The starting design is a 65-residue helical minibinder, modelled with its first two helices against a response regulator receiver protein from Bacteroidota.

Target: MKEVSILYICRNADIVDTMVRVINKTENWKGVGVQTDDQAMEIFSENNFDIILLGSGIEDASEKRLRSYFTSRCEDVIVIQHYGGGSGLLQTEILQALSQKE

Starting design: PSFRERILEAAERDFEDYFKYYKERGEYSSEEILDMFMDLFRERFPGYSEETVKKFYEVLKKKIN

The binder's first helix lies along the target helix bearing Gln91, Thr92 and Leu95 and reaches the target's glycine-rich loop, Gly85 to Gly88. Its second helix covers target Leu89. All structures and binding outcomes here are computational estimates, and none has been measured. Every mutation is made in the binder and judged against the baseline, the best design so far.

Problem: How does Y18I affect the thermodynamic favourability of binding?

Solution: It is predicted to go down. Binder Tyr18 rests against target Gly88, whereas the isoleucine design cannot be placed reliably. A flat ring probably suits the exposed glycine backbone better than a branched side chain does.

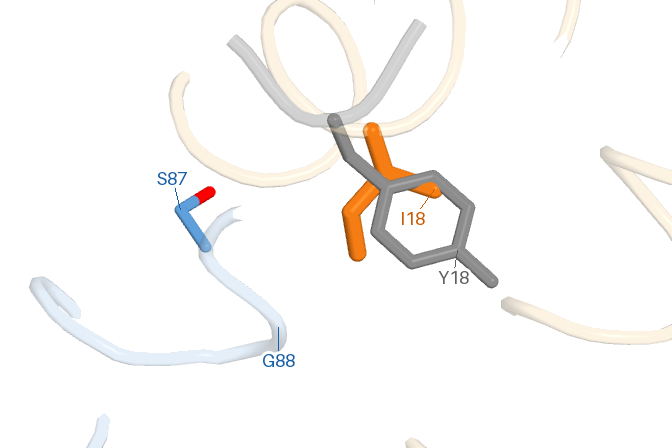
Y18I beside target Ser87 and Gly88, with the old side chain gray, the new one orange and target residues blue. These views use one predicted model apiece and draw its polar contacts as dashes; the text counts only contacts that most of the models share.

Problem: Do Y18F and Y21F together do anything to binding?

Solution: Not really; the prediction is about neutral, and the baseline stays. Binder Phe18 still meets target Gly88, while binder Phe21 keeps target Gly86 but loses Gly85. Neither tyrosine hydroxyl seems essential.

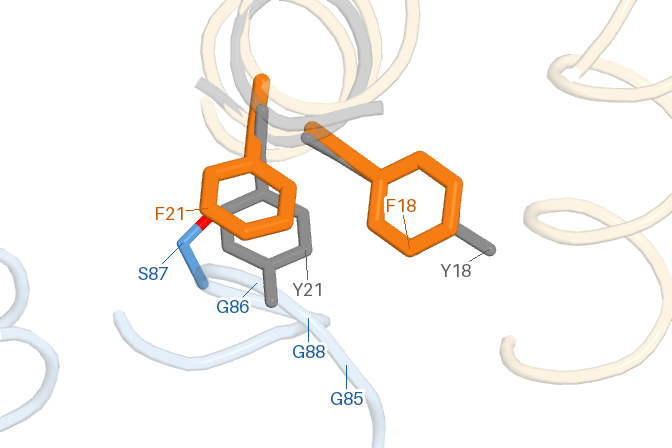
Y18F and Y21F with target Gly85, Gly86, Ser87 and Gly88.

Problem: The claim is that the F3L and I7L design binds better than the baseline. Agree or disagree?

Solution: Agree, it is predicted to bind better and becomes the baseline. Binder Leu3 retains the contact with target Ser99, and binder Leu7 adds target Gln96 to Thr92 and Leu95. Leucine may fit this helix face more closely, though neither mutation can be credited alone.

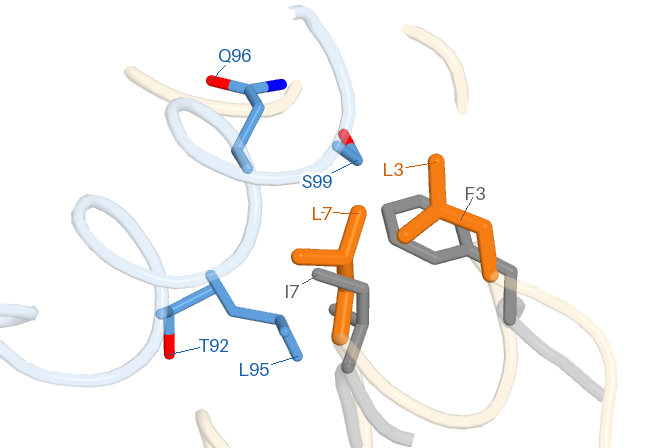
F3L and I7L with target Thr92, Leu95, Gln96 and Ser99.

Problem: What does K55R do to the favourability of binding?

Solution: It is essentially unaffected in the model, so Lys55 stays. Both side chains are positive, and neither makes a lasting target contact from the binder's third helix.

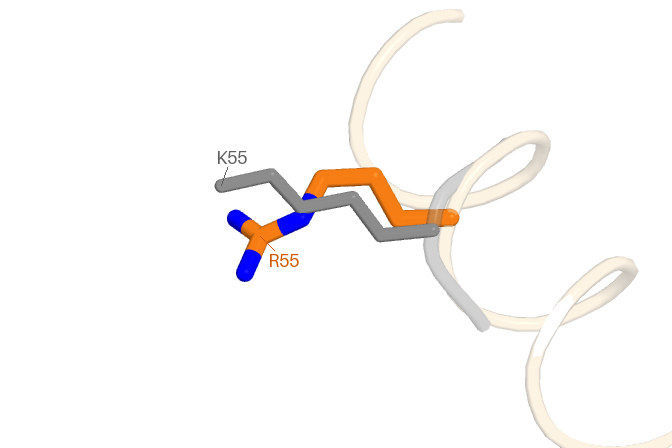
K55R, with no target residue near enough to draw.

Problem: Does A10V change binding at all?

Solution: Not appreciably, by prediction, and it is not kept. Binder Ala10 touches only target Thr92; valine adds Gln91 and Leu95, and binder Phe41 settles against target Leu89. The contacts do not explain the lack of benefit.

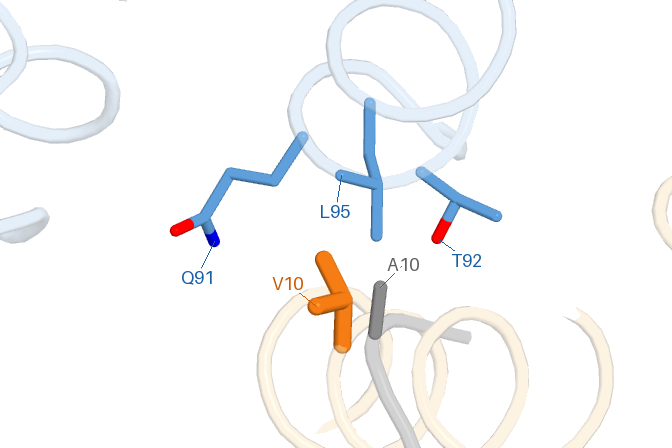
A10V with target Gln91, Thr92 and Leu95.

Problem: Would you agree that A10N with D14E makes a better binder?

Solution: No, predicted binding is far worse, and no dependable bound arrangement emerges. Binder Asp14 had hydrogen-bonded to the backbone and side chains of target Gln91 and Thr92, near the start of a helix, where a carboxylate is well suited. Glutamate may be too long for this, or polar asparagine may spoil the packing at binder position 10.

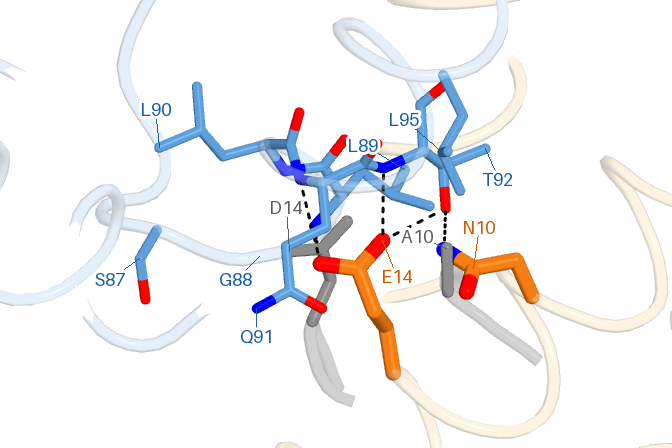
A10N and D14E with target Ser87 through Thr92 and Leu95.

Problem: How do A10P and D14E affect the favourability of binding?

Solution: It is predicted to fall sharply. The binder's placement becomes uncertain, including its hold on target Gln91 and Thr92. D14E is again a suspect, but proline can distort the binder's first helix, so the blame cannot be assigned.

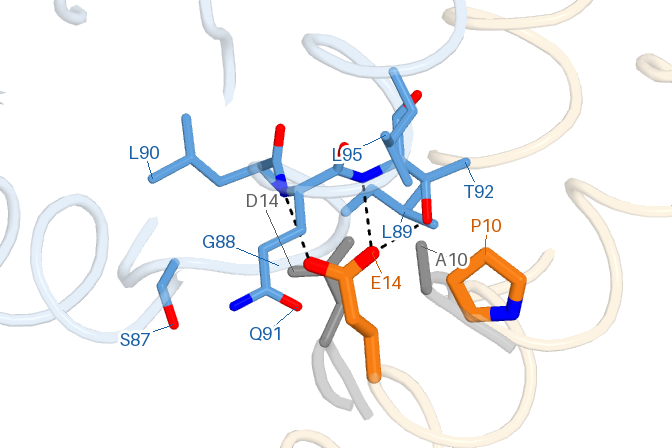
A10P and D14E with target Ser87 through Thr92 and Leu95.

Problem: Do L7N and F37S make any difference to binding?

Solution: Yes, they are expected to weaken it greatly. Binder Leu7 lay against target Thr92, Leu95 and Gln96, and binder Phe37 against target Leu89. With smaller or more polar replacements, the model finds no convincing fit, plausibly because two hydrophobic patches vanish together.

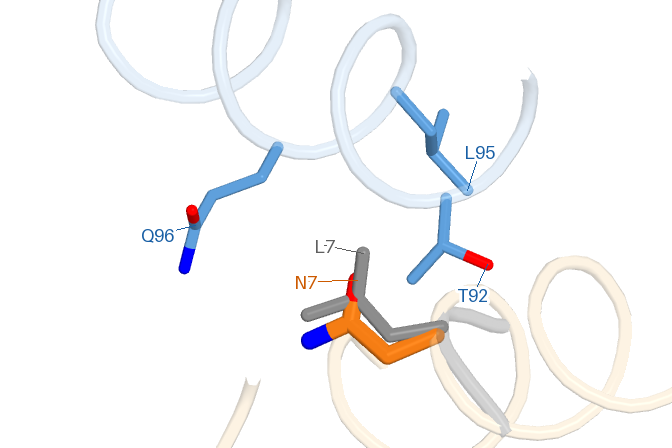
L7N, overlaid on the earlier design's pose, with target Thr92, Leu95 and Gln96.

Problem: Suppose D14Q with R44Y is said to beat the baseline. Agree or disagree?

Solution: Disagree; computed binding is far worse, with no trustworthy placement. Glutamine lengthens and neutralises the side chain that bonded to target Gln91 and Thr92. Tyrosine cannot reproduce the salt bridge from binder Arg44 to target Glu93. Either loss could be responsible.

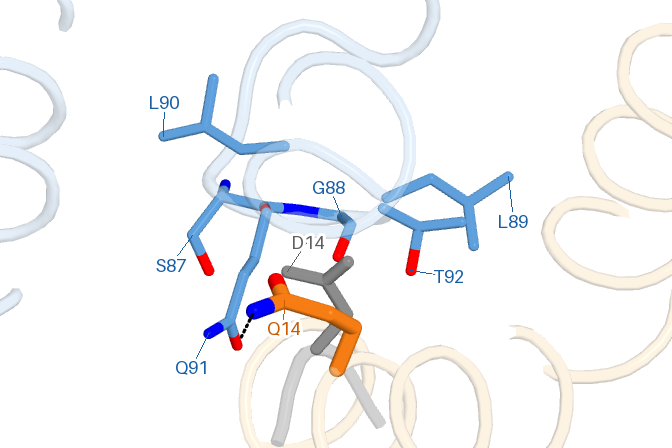
D14Q with target Ser87 through Thr92.

Problem: How does the favourability of binding respond to A11L and R13E?

Solution: It drops steeply in the prediction. Binder Leu11 keeps a backbone hydrogen bond to target Thr92 and now presses against it, while binder Glu13 bonds to target Gln91, which arginine only grazed. However, binder Leu7 loses target Gln96, and binder Ala10 loses target Thr92. Extra bulk at position 11 may shift the helix, though the charge reversal could also matter.

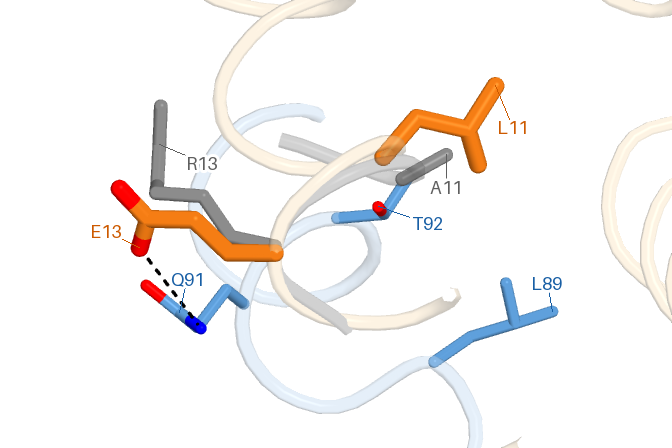
A11L and R13E with target Leu89, Gln91 and Thr92.

Problem: Do R13F and L40Q do anything to binding?

Solution: Yes, modelled binding is much weaker. Binder Phe13 gains packing against target Lys25 and Gln91, but binder Gln40 only brushes target Gly88 and Leu89, which leucine covered. Binder Asp14 also loses its bond to the target Gln91 side chain. These losses apparently outweigh the gains, which include new hydrogen bonds to the target loop.

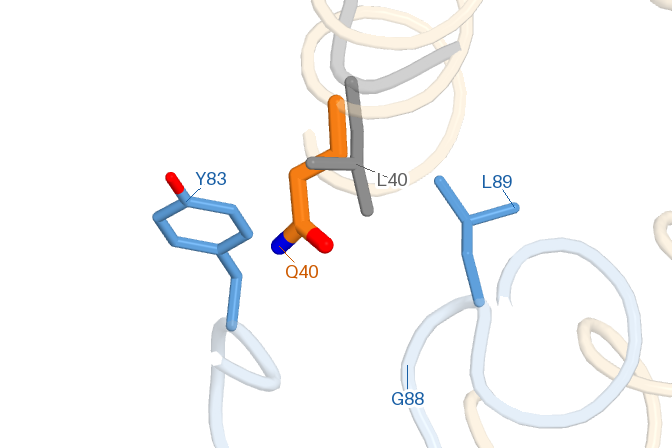
L40Q with target Tyr83, Gly88 and Leu89.

Problem: The claim is that D14S improves on the baseline. Agree or disagree?

Solution: Disagree; it is predicted to bind worse. Binder Ser14 still bonds to target Gln91 and Thr92, but loses the bond to the Thr92 backbone and the packing against Gln91. Short, uncharged serine seems only a partial substitute for aspartate.

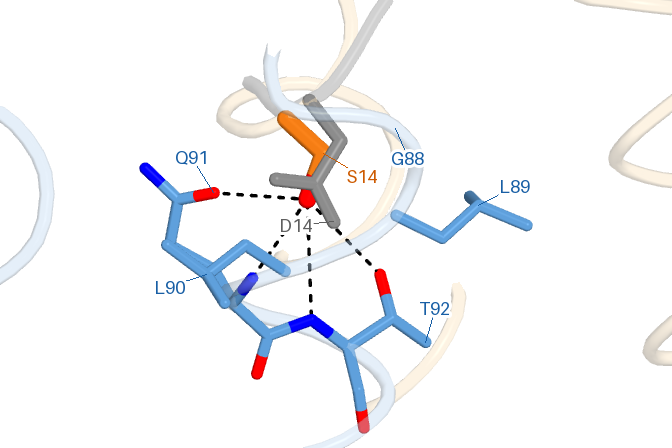
D14S with target Gly88 through Thr92.

Problem: How is the favourability of binding affected by F41L?

Solution: It is computed to go down. Binder Leu41 meets target Leu89 more fully than phenylalanine did, and polar contacts appear elsewhere, yet binder Leu7 and Ala10 both lose their packing against target Thr92. The ring may help position the binder's helices.

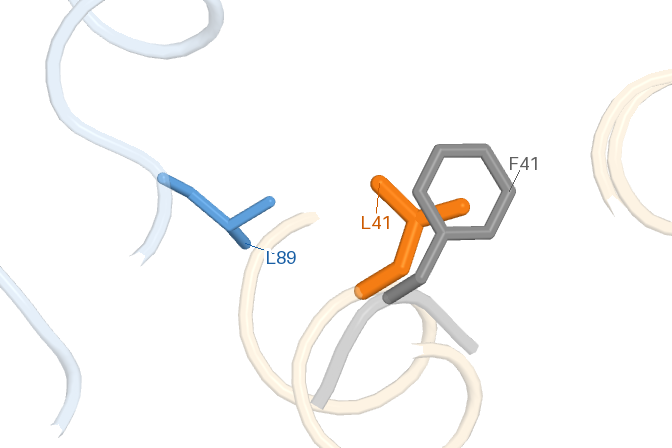
F41L with target Leu89.

Problem: Does A10M have any effect on binding?

Solution: Yes, it strengthens predicted binding and joins the baseline. Where alanine touched only target Thr92, binder Met10 also reaches target Trp29, Gln91 and Leu95, and binder Phe41 closes onto target Leu89. Valine made the same gains except for Trp29, so methionine's length and flexibility may be the difference.

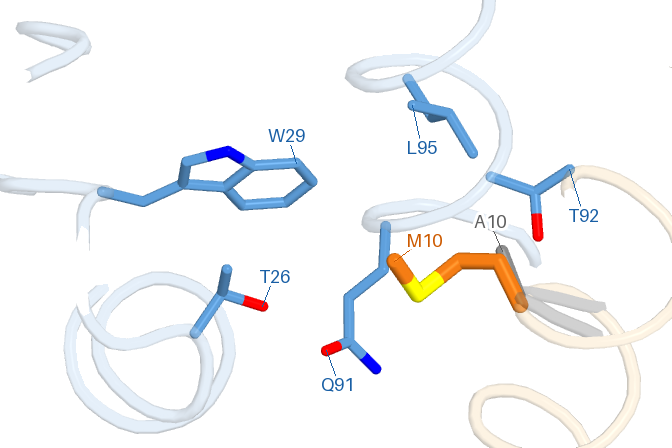
A10M with target Thr26, Trp29, Gln91, Thr92 and Leu95.

Problem: Would you agree that Y21W with Y48F binds better than the baseline?

Solution: Yes, it is predicted to, and both mutations are carried forward. Binder Trp21 keeps target Gly86 but gives up Gly85, while binder Tyr18 gains a backbone hydrogen bond to target Ser87. Binder position 48, in a loop, has no persistent target contact before or after. The larger ring may seat the helix better, but its effect cannot be separated from that of Y48F.

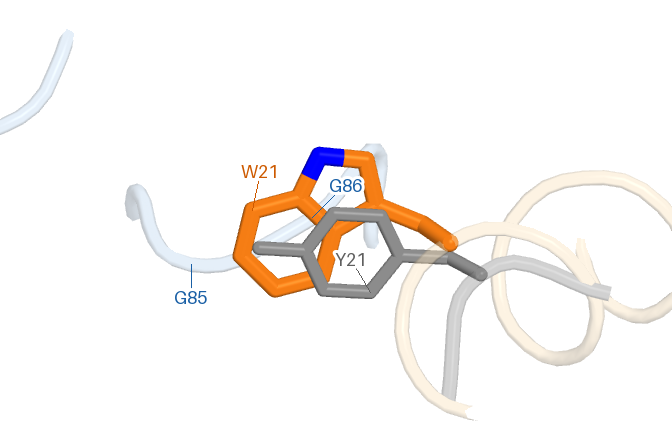
Y21W with target Gly85 and Gly86.

Problem: What happens to the favourability of binding with R6M and E16D?

Solution: It is predicted to stay about level, so neither is kept. Binder Met6 skims target Leu95 just as arginine did, and binder position 16 makes no stable target contact with either acid.

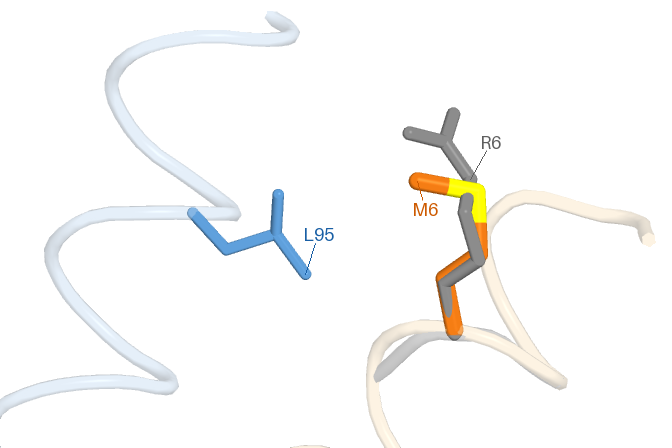
R6M with target Leu95.

The best design overall carries F3L, I7L, A10M, Y21W and Y48F, and is predicted to bind far better than the starting design.

Final design: PSLRERLLEMAERDFEDYFKWYKERGEYSSEEILDMFMDLFRERFPGFSEETVKKFYEVLKKKIN

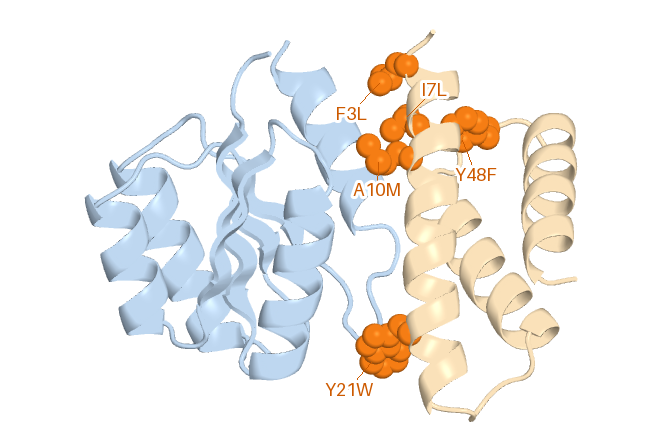
The final complex, with the target pale blue, the binder pale orange and side chains changed from the start as orange spheres.

The predictions favour a precise polar anchor surrounded by hydrophobic packing. The anchor is binder Asp14, bonded to target Gln91 and Thr92. Along that target helix, the preferred binder has leucines at 3 and 7, methionine at 10 and a small alanine at 11, although Met10 retains only target Gln91 and Thr92 in the final model. Binder Phe37, Leu40, Phe41 and Phe45 enclose target Leu89, and aromatic rings at binder positions 18, 21 and 22 cover the target's glycine-rich loop. Binder Asp17 and Arg44 pair with target Lys25 and Glu93, respectively.

The predictions disfavour isoleucine at binder position 18, serine at 14 and leucine at 41. Less certainly, because these mutations came in pairs, they also argue against longer side chains at 14, bulk at 11, proline or asparagine at 10, polar residues at 7, 37 or 40, and replacing Arg13 or Arg44. Added contacts are no guarantee of better predicted binding, especially when existing ones around target Leu89 and Thr92 are lost.